The target is an acetyltransferase from Paenibacillaceae.

Target sequence: MNPLIIIGAGGQGREVAQCVQDINRIQDTWKLIGYVDDNEDIHGMKLNDIPVLGSLKWLTKEAIRDVYVVCAIGSSFVRRSTLDRIERTGLAPRYATIIHPTSVIAEDADISEGAIVCAHTIVSTNVKLDKHVIINYGASIGHDSTLRTCVTILPGARISGHVLLESGCDIGSNAVVIPMNTIGENTIVGAGAVVTRSLPPFCTAVGVPAKPIKYHNIIHNSR
Starting binder: RELTEEEKQELFEFIAKKNMEFYRKQGLPEYENMTDEELFQHELEEVKKAFKGQKLEGYEFIKR

Predicted starting complex, target first:
């Protein structure tokens, strides 16, 4: 069995721990060692008998060359930031790809390292999931779609065919993205929204049809 | 500090220009008959709506 550490002990992390248990019931694959999480209030606790080992610093101090890690942080922004912190340390961990046994995945789908594909999902033909994408339970990804790095699809969202989700997008629960649209980098689509045309980057869009209602901090220069 | 009205206008125009460029790159049929100025003005109005009622603190204004 492959040793595994989950980065993030929140709801997404505990769902990944359950997914690992479901995988192991079919074939012993992962030895779940524990979580790491920067919330000091939970260090040393056990969550369903799985220990919280320490902060991200614990991971980098232990120099874990033979352990897989998976970043199970639901926020695309926080997940990307966390992964960047690991990269800056020079630690080169192996990133696990965690796929629930109940997922229906086309043979030609291309799923990159660090991806999490939860229960009862569908990944259709000619789909590309880039690194560290999370597909939450009940969601579906239509044919010929591409999800760039750190995209998060929340439960039940429906991504149609020929959709491009640029890096860091969060697609809200039960949202729909109709075919042939691009969602710009780091855009958040609200729960239940219906995206009928491409959305610019760095915004929050809600409603039917989805429209930007907020722009994020997209202009930042260091001094 | 809170942006001046001039700084707010510059921020809105910057975002609107970026949005216009994004939509042109997509090649959307509904925008093919709009001039760049028309699309820019459309996006500028949408950006202003999205910021309506918000305080513009914490945005770093880029001075040329």
């Amino acid at each position: 069995m492959n040793p595994l550490i989950i980065i993030g002990a929140g709801g997404q992390g505990r769902e990944v721990a359950q997914c690992v248990q479901d995988i192991n019931r079919i074939q012993d694959t992962w030895k779940l060692i524990g979580y790491v999480d920067d919330n000091e209030d939970i260090h040393g606790m056990k969550l369903n008998d799985i220990p919280v080992l320490g902060s991200l610093k614990w991971l980098t101090k232990e120099a874990i060359r033979d352990v897989y890690v998976v970043c199970a942080i639901g926020s695309s922004f926080v997940r990307r930031s966390t992964l960047d912190r690991i990269e800056r340390t020079g630690l080169a961990p192996r990133y696990a790809t965690i796929i629930h046994p109940t997922s229906v995945i086309a043979e030609d789908a291309d799923i990159s390292e660090g991806a999490i594909v939860c229960a009862h999902t569908i990944v259709s033909t000619n789909v590309k999931l880039d690194k560290h994408v999370i597909i939450n339970y009940g969601a579906s990804i239509g044919h010929d779609s591409t999800l760039r790095t750190c995209v998060t699809i929340l439960p039940g969202a429906r991504i149609s065919g020929h959709v491009l989700l640029e890096s860091g997008c969060d697609i809200g629960s039960n949202a729909v993205v109709i075919p042939m649209n691009t969602i710009g980098e780091n855009t958040i689509v609200g729960a239940g929204a219906v995206v009928t045309r491409s959305l610019p980057p760095f915004c929050t869009a809600v409603g039917v049809p989805a429209k930007p209602i907020k722009y994020h901090n997209i202009i930042h220069n260091s001094r | 500090r809170e942006l001046t009205e001039e700084e707010k206008q510059e921020l809105f125009e910057f975002i609107a220009k970026k949005n216009m460029e994004f939509y042109r790159k997509q090649g959307l049929p509904e925008y093919e008959n709009m001039t760049d100025e028309e699309l820019f003005q459309h996006e500028l109005e949408e950006v202003k709506k999205a910021f309506k009622g918000q305080k513009l603190e914490g945005y770093e204004f880029i001075k040329r």

No laboratory measurement of affinity stands behind anything below: structures and outcomes alike are computed predictions.

## Variant 1: positions 22, 59 and 62

The starting design was the first lead. This variant made three swaps in the binder: F22->I in helix 1, and Y59->F and I62->F in the loop near the C-terminus. The first trades an aromatic ring for a smaller branched side chain, the second removes a hydroxyl, and the third adds a ring. What the old residues touched is unknown, because the model could not place the starting design on the target with confidence.

Against the current lead, the variant was predicted to lose on affinity. It had no reliable placement either, so there are no contacts to explain the result. The starting design stayed in the lead.

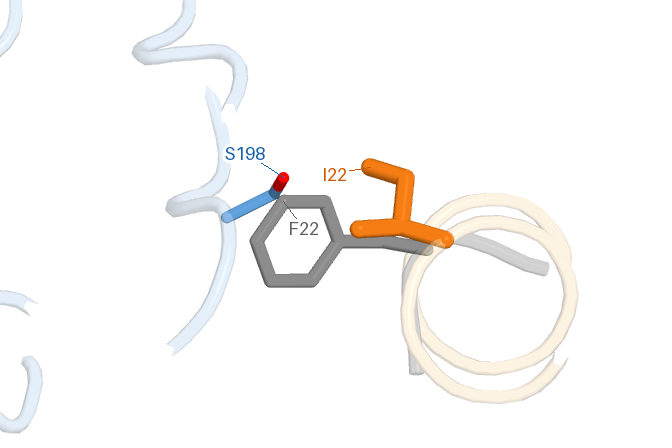
Close-up of F22->I near the target's S198, with the old binder laid onto the new pose; the old side chain is gray, the new one orange and the target residue blue. Dashes in these pictures mark polar contacts in a single prediction; the text follows the consensus of the predictions, so the two can differ.

## Variant 2: positions 22 and 30

Here F22->M put a flexible, unbranched side chain in helix 1, and E30->V replaced a negative charge with a small nonpolar group in the loop after that helix. The contacts of F22 and E30 were still unknown.

Variant F22->M with E30->V: predicted affinity loss. Again no trustworthy pose emerged, and the contacts can't say which swap mattered. The starting design was kept.

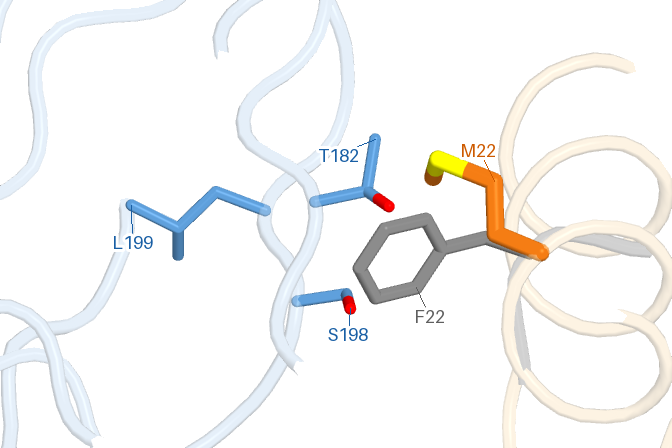
Close-up of F22->M near the target's T182, S198 and L199, with the old binder laid onto the new pose.

## Variant 3: positions 15 and 50

I15->L, in helix 1, kept the size and greasiness of the side chain but changed its shape. A50->V, in helix 2, enlarged a very small nonpolar side chain. Neither old residue had a known contact.

With these two swaps, predicted binding to the target was higher, and the variant became the current lead. It could also be placed on the target. L15 lay against the target's Y215, while V50 rested on P212, I213, K214 and Y215. Valine offers more nonpolar surface than alanine, which probably suits this strand, though the two swaps were never separated.

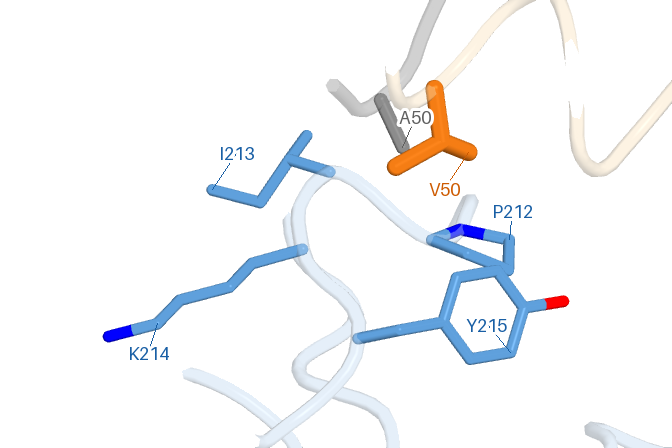
Close-up of A50->V beside the target's P212, I213, K214 and Y215.

## Variant 4: positions 23 and 51

Y23->E in helix 1 replaced an aromatic, hydroxyl-bearing side chain with an acid. In the current lead, Y23 lay against the target's S198 and its side chain hydrogen-bonded to that residue's backbone. F51->H in helix 2 exchanged a nonpolar ring for a more polar one; F51 had rested on Y215.

Within the binder, this pair of swaps was predicted to decrease its affinity for the target by a wide margin. The confident placement was gone, so the new contacts are unknown. A likely factor is that both swaps made a contacting side chain more polar or charged. The lead did not change.

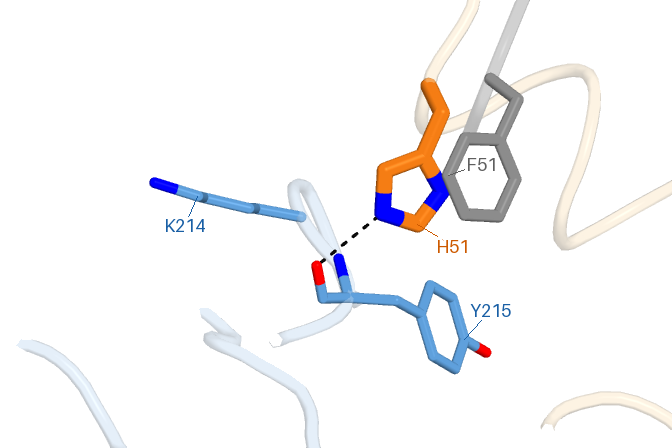
Close-up of F51->H near the target's K214 and Y215.

## Variant 5: positions 19, 47 and 50

This variant combined N19->S in helix 1 with V47->Y and V50->F in helix 2. N19 had touched P200 and hydrogen-bonded to Y215. V47 had also lain against Y215, and V50 covered P212, I213, K214 and Y215.

Against the current lead, the variant was predicted to lose on affinity, and heavily. No dependable pose remained. Two valines had become large aromatics, and a plausible reading is that the added bulk did not fit where helix 2 met the strand. The previous lead was retained.

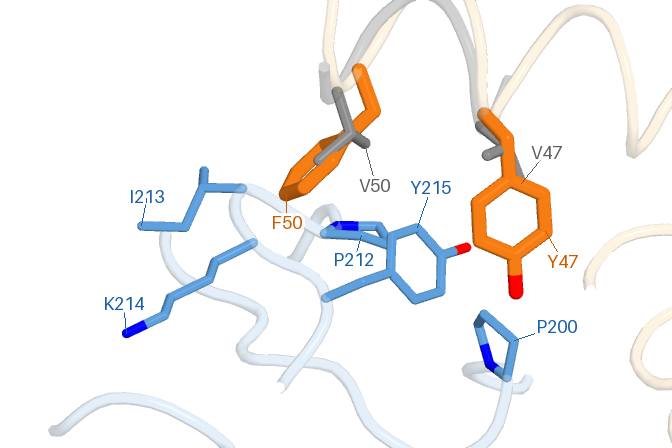
Close-up of V50->F and V47->Y, laid onto the earlier design's pose, near the target's P200, P212, I213, K214 and Y215.

## Variant 6: positions 23, 31 and 59

Three tyrosines changed: Y23->N in helix 1, and Y31->F and Y59->H in loops. Y23 still held its side-chain hydrogen bond to the backbone of S198. Y59 made a similar bond to the backbone of Y215 and lay against N217. Y31 had no lasting contact with the target.

Variant Y23->N, Y31->F, Y59->H: predicted affinity loss, and a large one. The pose could no longer be trusted. The swaps at 23 and 59 removed two hydroxyl-bearing side chains that had been bonded to the target, which may have contributed. The lead stood.

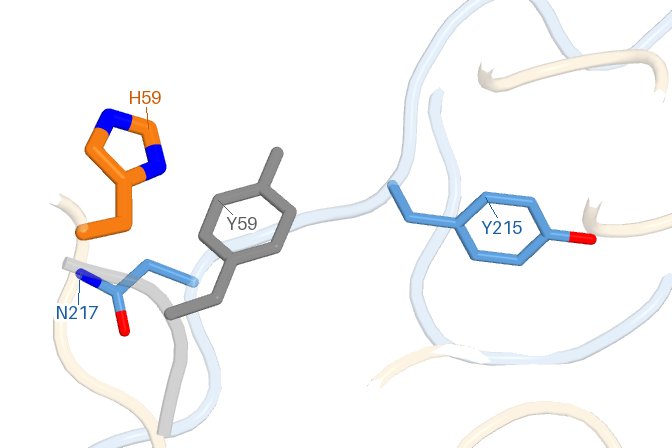
Close-up of Y59->H near the target's Y215 and N217.

## Variant 7: positions 19, 23 and 58

N19->I replaced a polar side chain in helix 1 with a branched nonpolar one, at the spot touching P200 and bonded to Y215. Y23->W kept an aromatic ring beside S198 but dropped the hydroxyl. G58->H gave a side chain to a loop glycine whose backbone hydrogen-bonded to N217.

For this trio, predicted binding to the target was lower. No confident placement survived. Histidine is far bulkier than glycine, so crowding in the loop is one possible cause, but the swaps cannot be told apart here. The lead was unchanged.

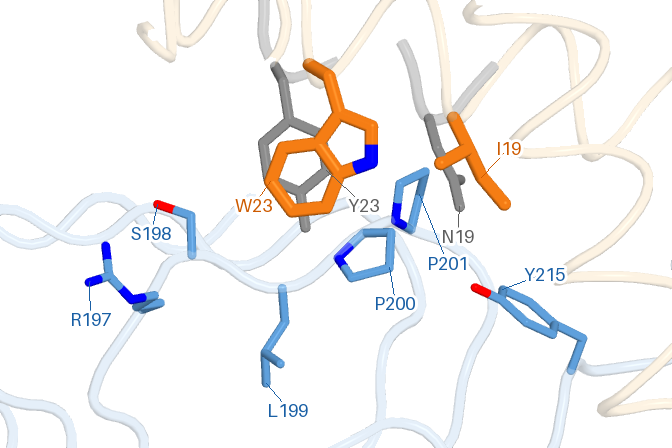
Close-up of N19->I and Y23->W near the target's R197, S198, L199, P200, P201 and Y215.

## Variant 8: positions 26, 51 and 58

Q26->I, at the end of helix 1, exchanged an amide for a nonpolar side chain; Q26 had touched T182 and hydrogen-bonded to it. F51->M, in helix 2, replaced a rigid ring resting on Y215 with a flexible chain. G58->A added just a methyl group at the loop position whose backbone bonded to N217.

Within the binder, the three swaps were predicted to increase its affinity for the target by a wide margin, and the variant took over as the current lead. I26 still lay against T182, without the hydrogen bond. M51 reached K214 as well as Y215, while A58 had no lasting contact.

The whole pose also shifted. Y23 and Y59 lost their bonds to the target's backbone, but L3 and E7 now met H220, and L11 met N217. The longer line of contacts along helix 1 may be part of the gain; no single swap can claim it.

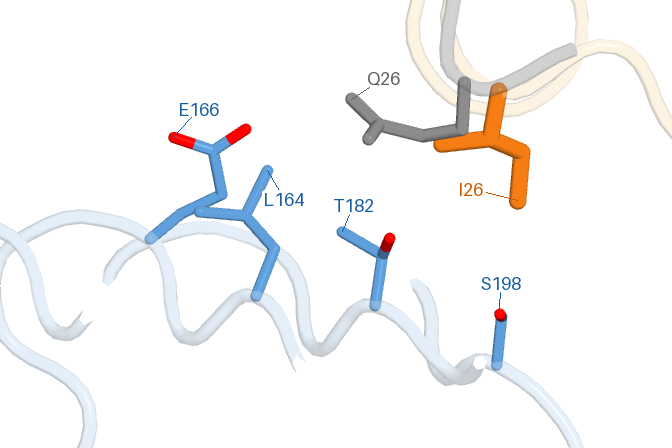
Close-up of Q26->I near the target's L164, E166, T182 and S198.

## Variant 9: positions 23, 50 and 51

Y23->M put a flexible nonpolar chain where the tyrosine now only grazed P200. V50->N brought a polar amide to the spot resting on P212, I213, K214 and Y215. M51->F restored the aromatic ring at a position then touching K214 and Y215.

Against the current lead, the variant was predicted to lose on affinity by a wide margin, with no dependable pose. Asparagine is a poor match for the nonpolar surface around P212 and I213, so V50->N is a reasonable suspect, though not an isolated one. The lead was kept.

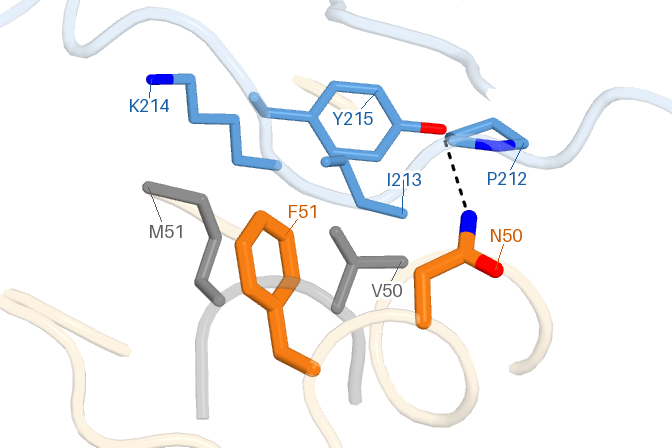
Close-up of V50->N and M51->F near the target's P212, I213, K214 and Y215.

## Variant 10: positions 18 and 22

K18->L removed a positive charge from helix 1, where the lysine lay along F202. F22->S shrank a large ring to a small polar group. That ring had been in contact with T182, I183, G184, S198, L199, P200 and P201.

Variant K18->L with F22->S: predicted affinity loss, again large. The binder could not be placed confidently. Serine cannot fill the space of a phenylalanine or match its nonpolar surface, which probably hurt. The lead carried on.

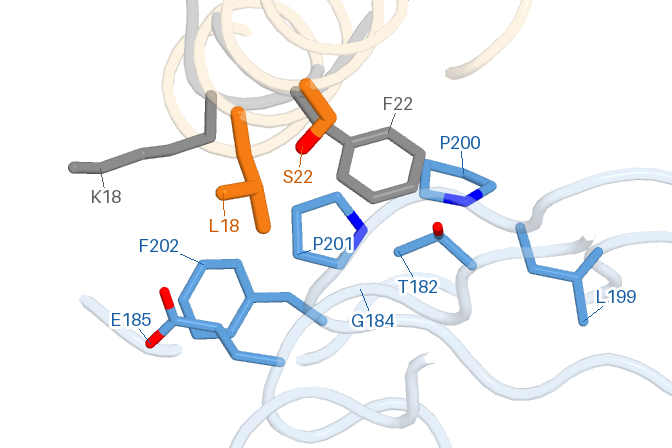
Close-up of F22->S and K18->L, laid onto the earlier design's pose, near the target's T182, G184, E185, L199, P200, P201 and F202.

## Variant 11: positions 22, 23 and 51

F22->E placed a negative charge where the ring had met the stretch from T182 to G184 and S198 to P201. Y23->H changed the residue grazing P200, and M51->L gave helix 2 a shorter, branched side chain where methionine had touched K214 and Y215.

For these swaps, predicted binding to the target was far lower, and the pose was lost. Burying a charge among I183, L199 and the two prolines should be costly, which makes F22->E a likely contributor. The lead remained in place.

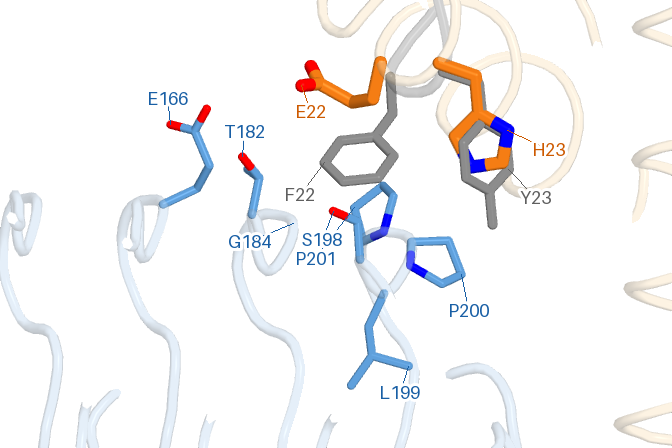
Close-up of F22->E and Y23->H, laid onto the earlier design's pose, near the target's E166, T182, G184, S198, L199, P200 and P201.

## Variant 12: positions 60, 62 and 63

All three swaps fell in the C-terminal loop. E60->K reversed a charge and K63->H changed a basic side chain, at two positions without lasting target contact. I62->F enlarged a nonpolar side chain that had lain against I188.

Within the binder, the combined change was predicted to increase its affinity for the target, and the variant became the current lead. Yet F62 had no lasting contact, K60 only brushed N221, and H63 only brushed R223. These contacts do not explain the gain.

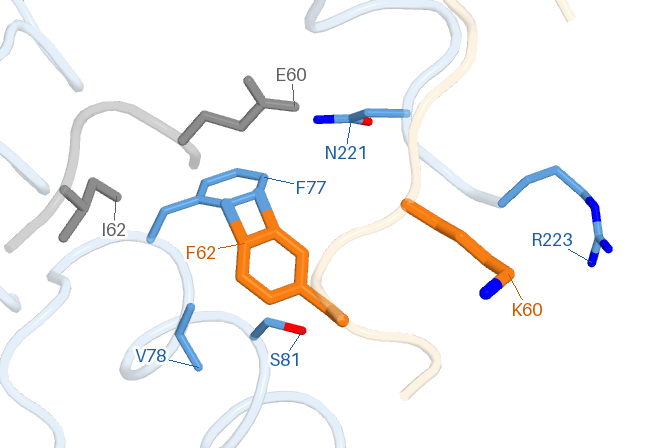
Close-up of I62->F and E60->K, with the old binder laid onto the new pose, near the target's F77, V78, S81, N221 and R223.

## Variant 13: positions 14, 20 and 28

F14->L, in helix 1, put a smaller nonpolar side chain where the ring had rested on I218 and I219. M20->R, in the same helix, and L28->I, in the loop after it, changed residues with no lasting target contact.

Against the current lead, the variant was predicted to lose on affinity, and heavily. No confident pose was left. M20->R introduced a charge in place of a nonpolar side chain and may have disturbed the binder itself, but the contacts cannot confirm that. The lead was not replaced.

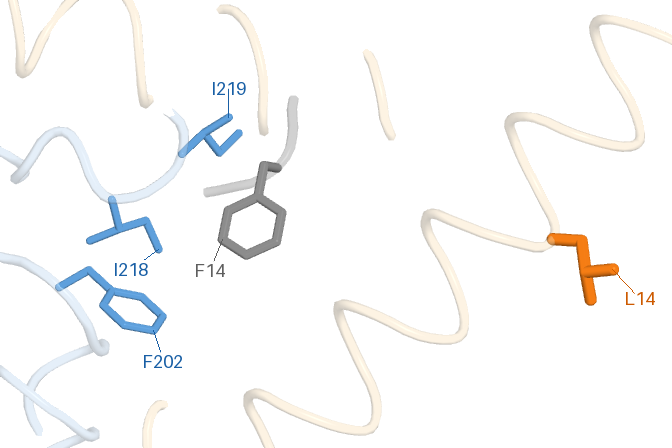
Close-up of F14->L, laid onto the earlier design's pose, near the target's F202, I218 and I219.

## Variant 14: positions 7, 14 and 22

Three helix 1 residues changed. E7->D shortened an acid that had lain against H220. F14->K set a positive charge against I218 and I219. F22->L kept a nonpolar side chain but lost the ring that touched T182, G184, S198, L199, P200 and P201.

Variant E7->D, F14->K, F22->L: predicted affinity loss, a large one, without a reliable pose. A lysine facing two isoleucines gives up nonpolar contact, so F14->K probably did some of the harm. The lead held.

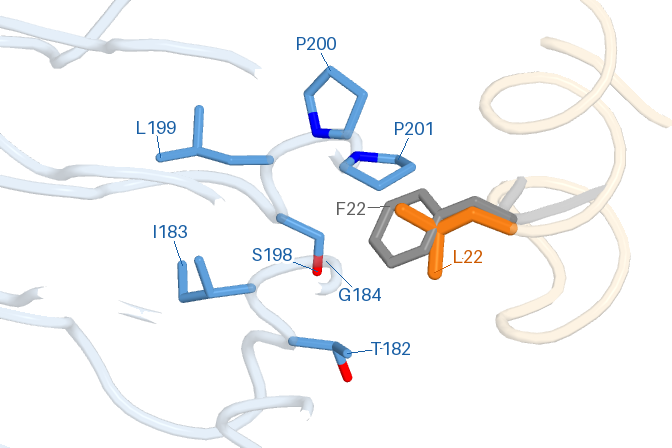
Close-up of F22->L, laid onto the earlier design's pose, near the target's T182, I183, G184, S198, L199, P200 and P201.

## Variant 15: positions 18 and 64

K18->W, in helix 1, and R64->Y, at the C-terminus, each exchanged a basic side chain for a large aromatic one. K18 had lain along F202, and R64 had only brushed the acidic D38.

For this pair, predicted binding to the target was far lower, and no placement could be trusted. Losing two positive charges may have mattered, but the old contacts were too modest to account for so large a drop. The lead was unchanged.

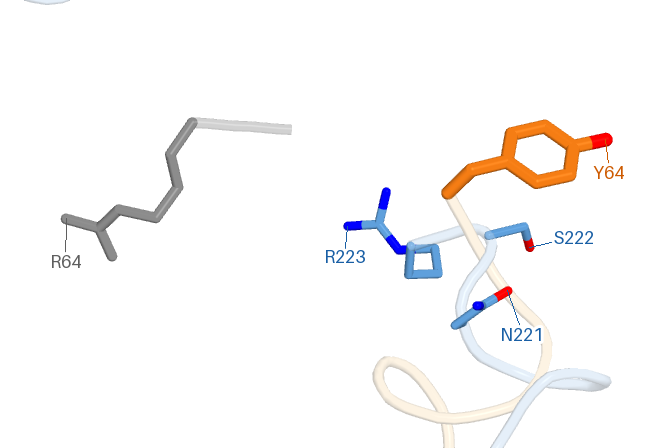
Close-up of R64->Y, laid onto the earlier design's pose, near the target's N221, S222 and R223.

## Variant 16: positions 14 and 19

F14->L and N19->I were both in helix 1, and both had appeared before in other company. F14 rested on I218 and I219. N19 touched P200 and Y215 and hydrogen-bonded to Y215.

Within the binder, the two swaps were predicted to increase its affinity for the target, and the variant became the lead. L14 kept I218 but not I219. I19 gave up the hydrogen bond and lay against P200, P201 and Y215. K18 gained contact with I218, while F22 lost S198. Isoleucine's nonpolar surface probably suits the prolines better than asparagine's amide.

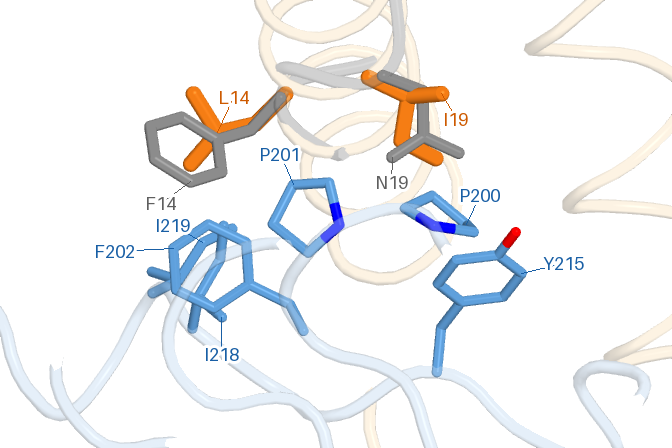
Close-up of N19->I and F14->L near the target's P200, P201, F202, Y215, I218 and I219.

## The best design

Variant 16 finished as the overall best, predicted to bind far better than the starting design, with a confident modelled interface.

Final binder: RELTEEEKQELFELLAKKIMEFYRKIGLPEYENMTDEELFQHELEEVKKVMKGQKLEAYKFFHR

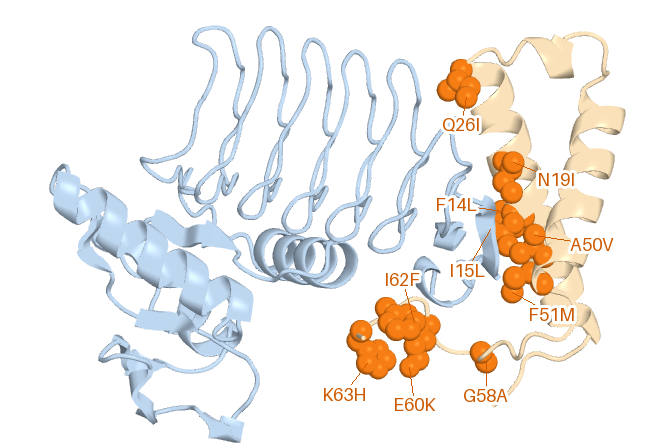
The whole final complex, with the target in pale blue, the binder in pale orange, and the side chains that differ from the start as orange spheres.

## What this target wants from a binder

The predictions favor a nonpolar face on helix 1. F22 is its anchor, touching T182, I183, G184, L199, P200 and P201. Isoleucine, methionine, serine, glutamate and leucine there all came in losing variants, so keep the phenylalanine, remembering that none was tested alone. Around it, I19 met the prolines and Y215, L15 met F202, Y215 and I218, and L14 met I218. Position 14 is subtler: leucine appeared in both a losing and a winning variant, whereas lysine appeared only in a losing one. I19 has the same mixed history, so judge such swaps in context.

Helix 2 calls for compact or flexible nonpolar side chains against the strand from I213 to Y215. V47, V50 and M51 filled that role. Avoid larger aromatics at 47 and 50, and asparagine at 50. At 51, histidine, phenylalanine and leucine each sat in losing variants, although phenylalanine also served in an earlier lead.

Some polar groups earn their place. K25 formed a salt bridge with E166, despite sitting near the like-charged R148. The side chain of Q54 bonded to the backbone of I213, and the backbone of E57 bonded to N217. K18 is best left as lysine, since leucine and tryptophan both came with large predicted losses. At 58, alanine was tolerated in a winning variant, while histidine appeared in a losing one.

Above all, the predictions favor matching nonpolar side chains to the prolines and isoleucines, keeping charge away from positions 14 and 22, and checking bulk wherever helix 2 meets the strand.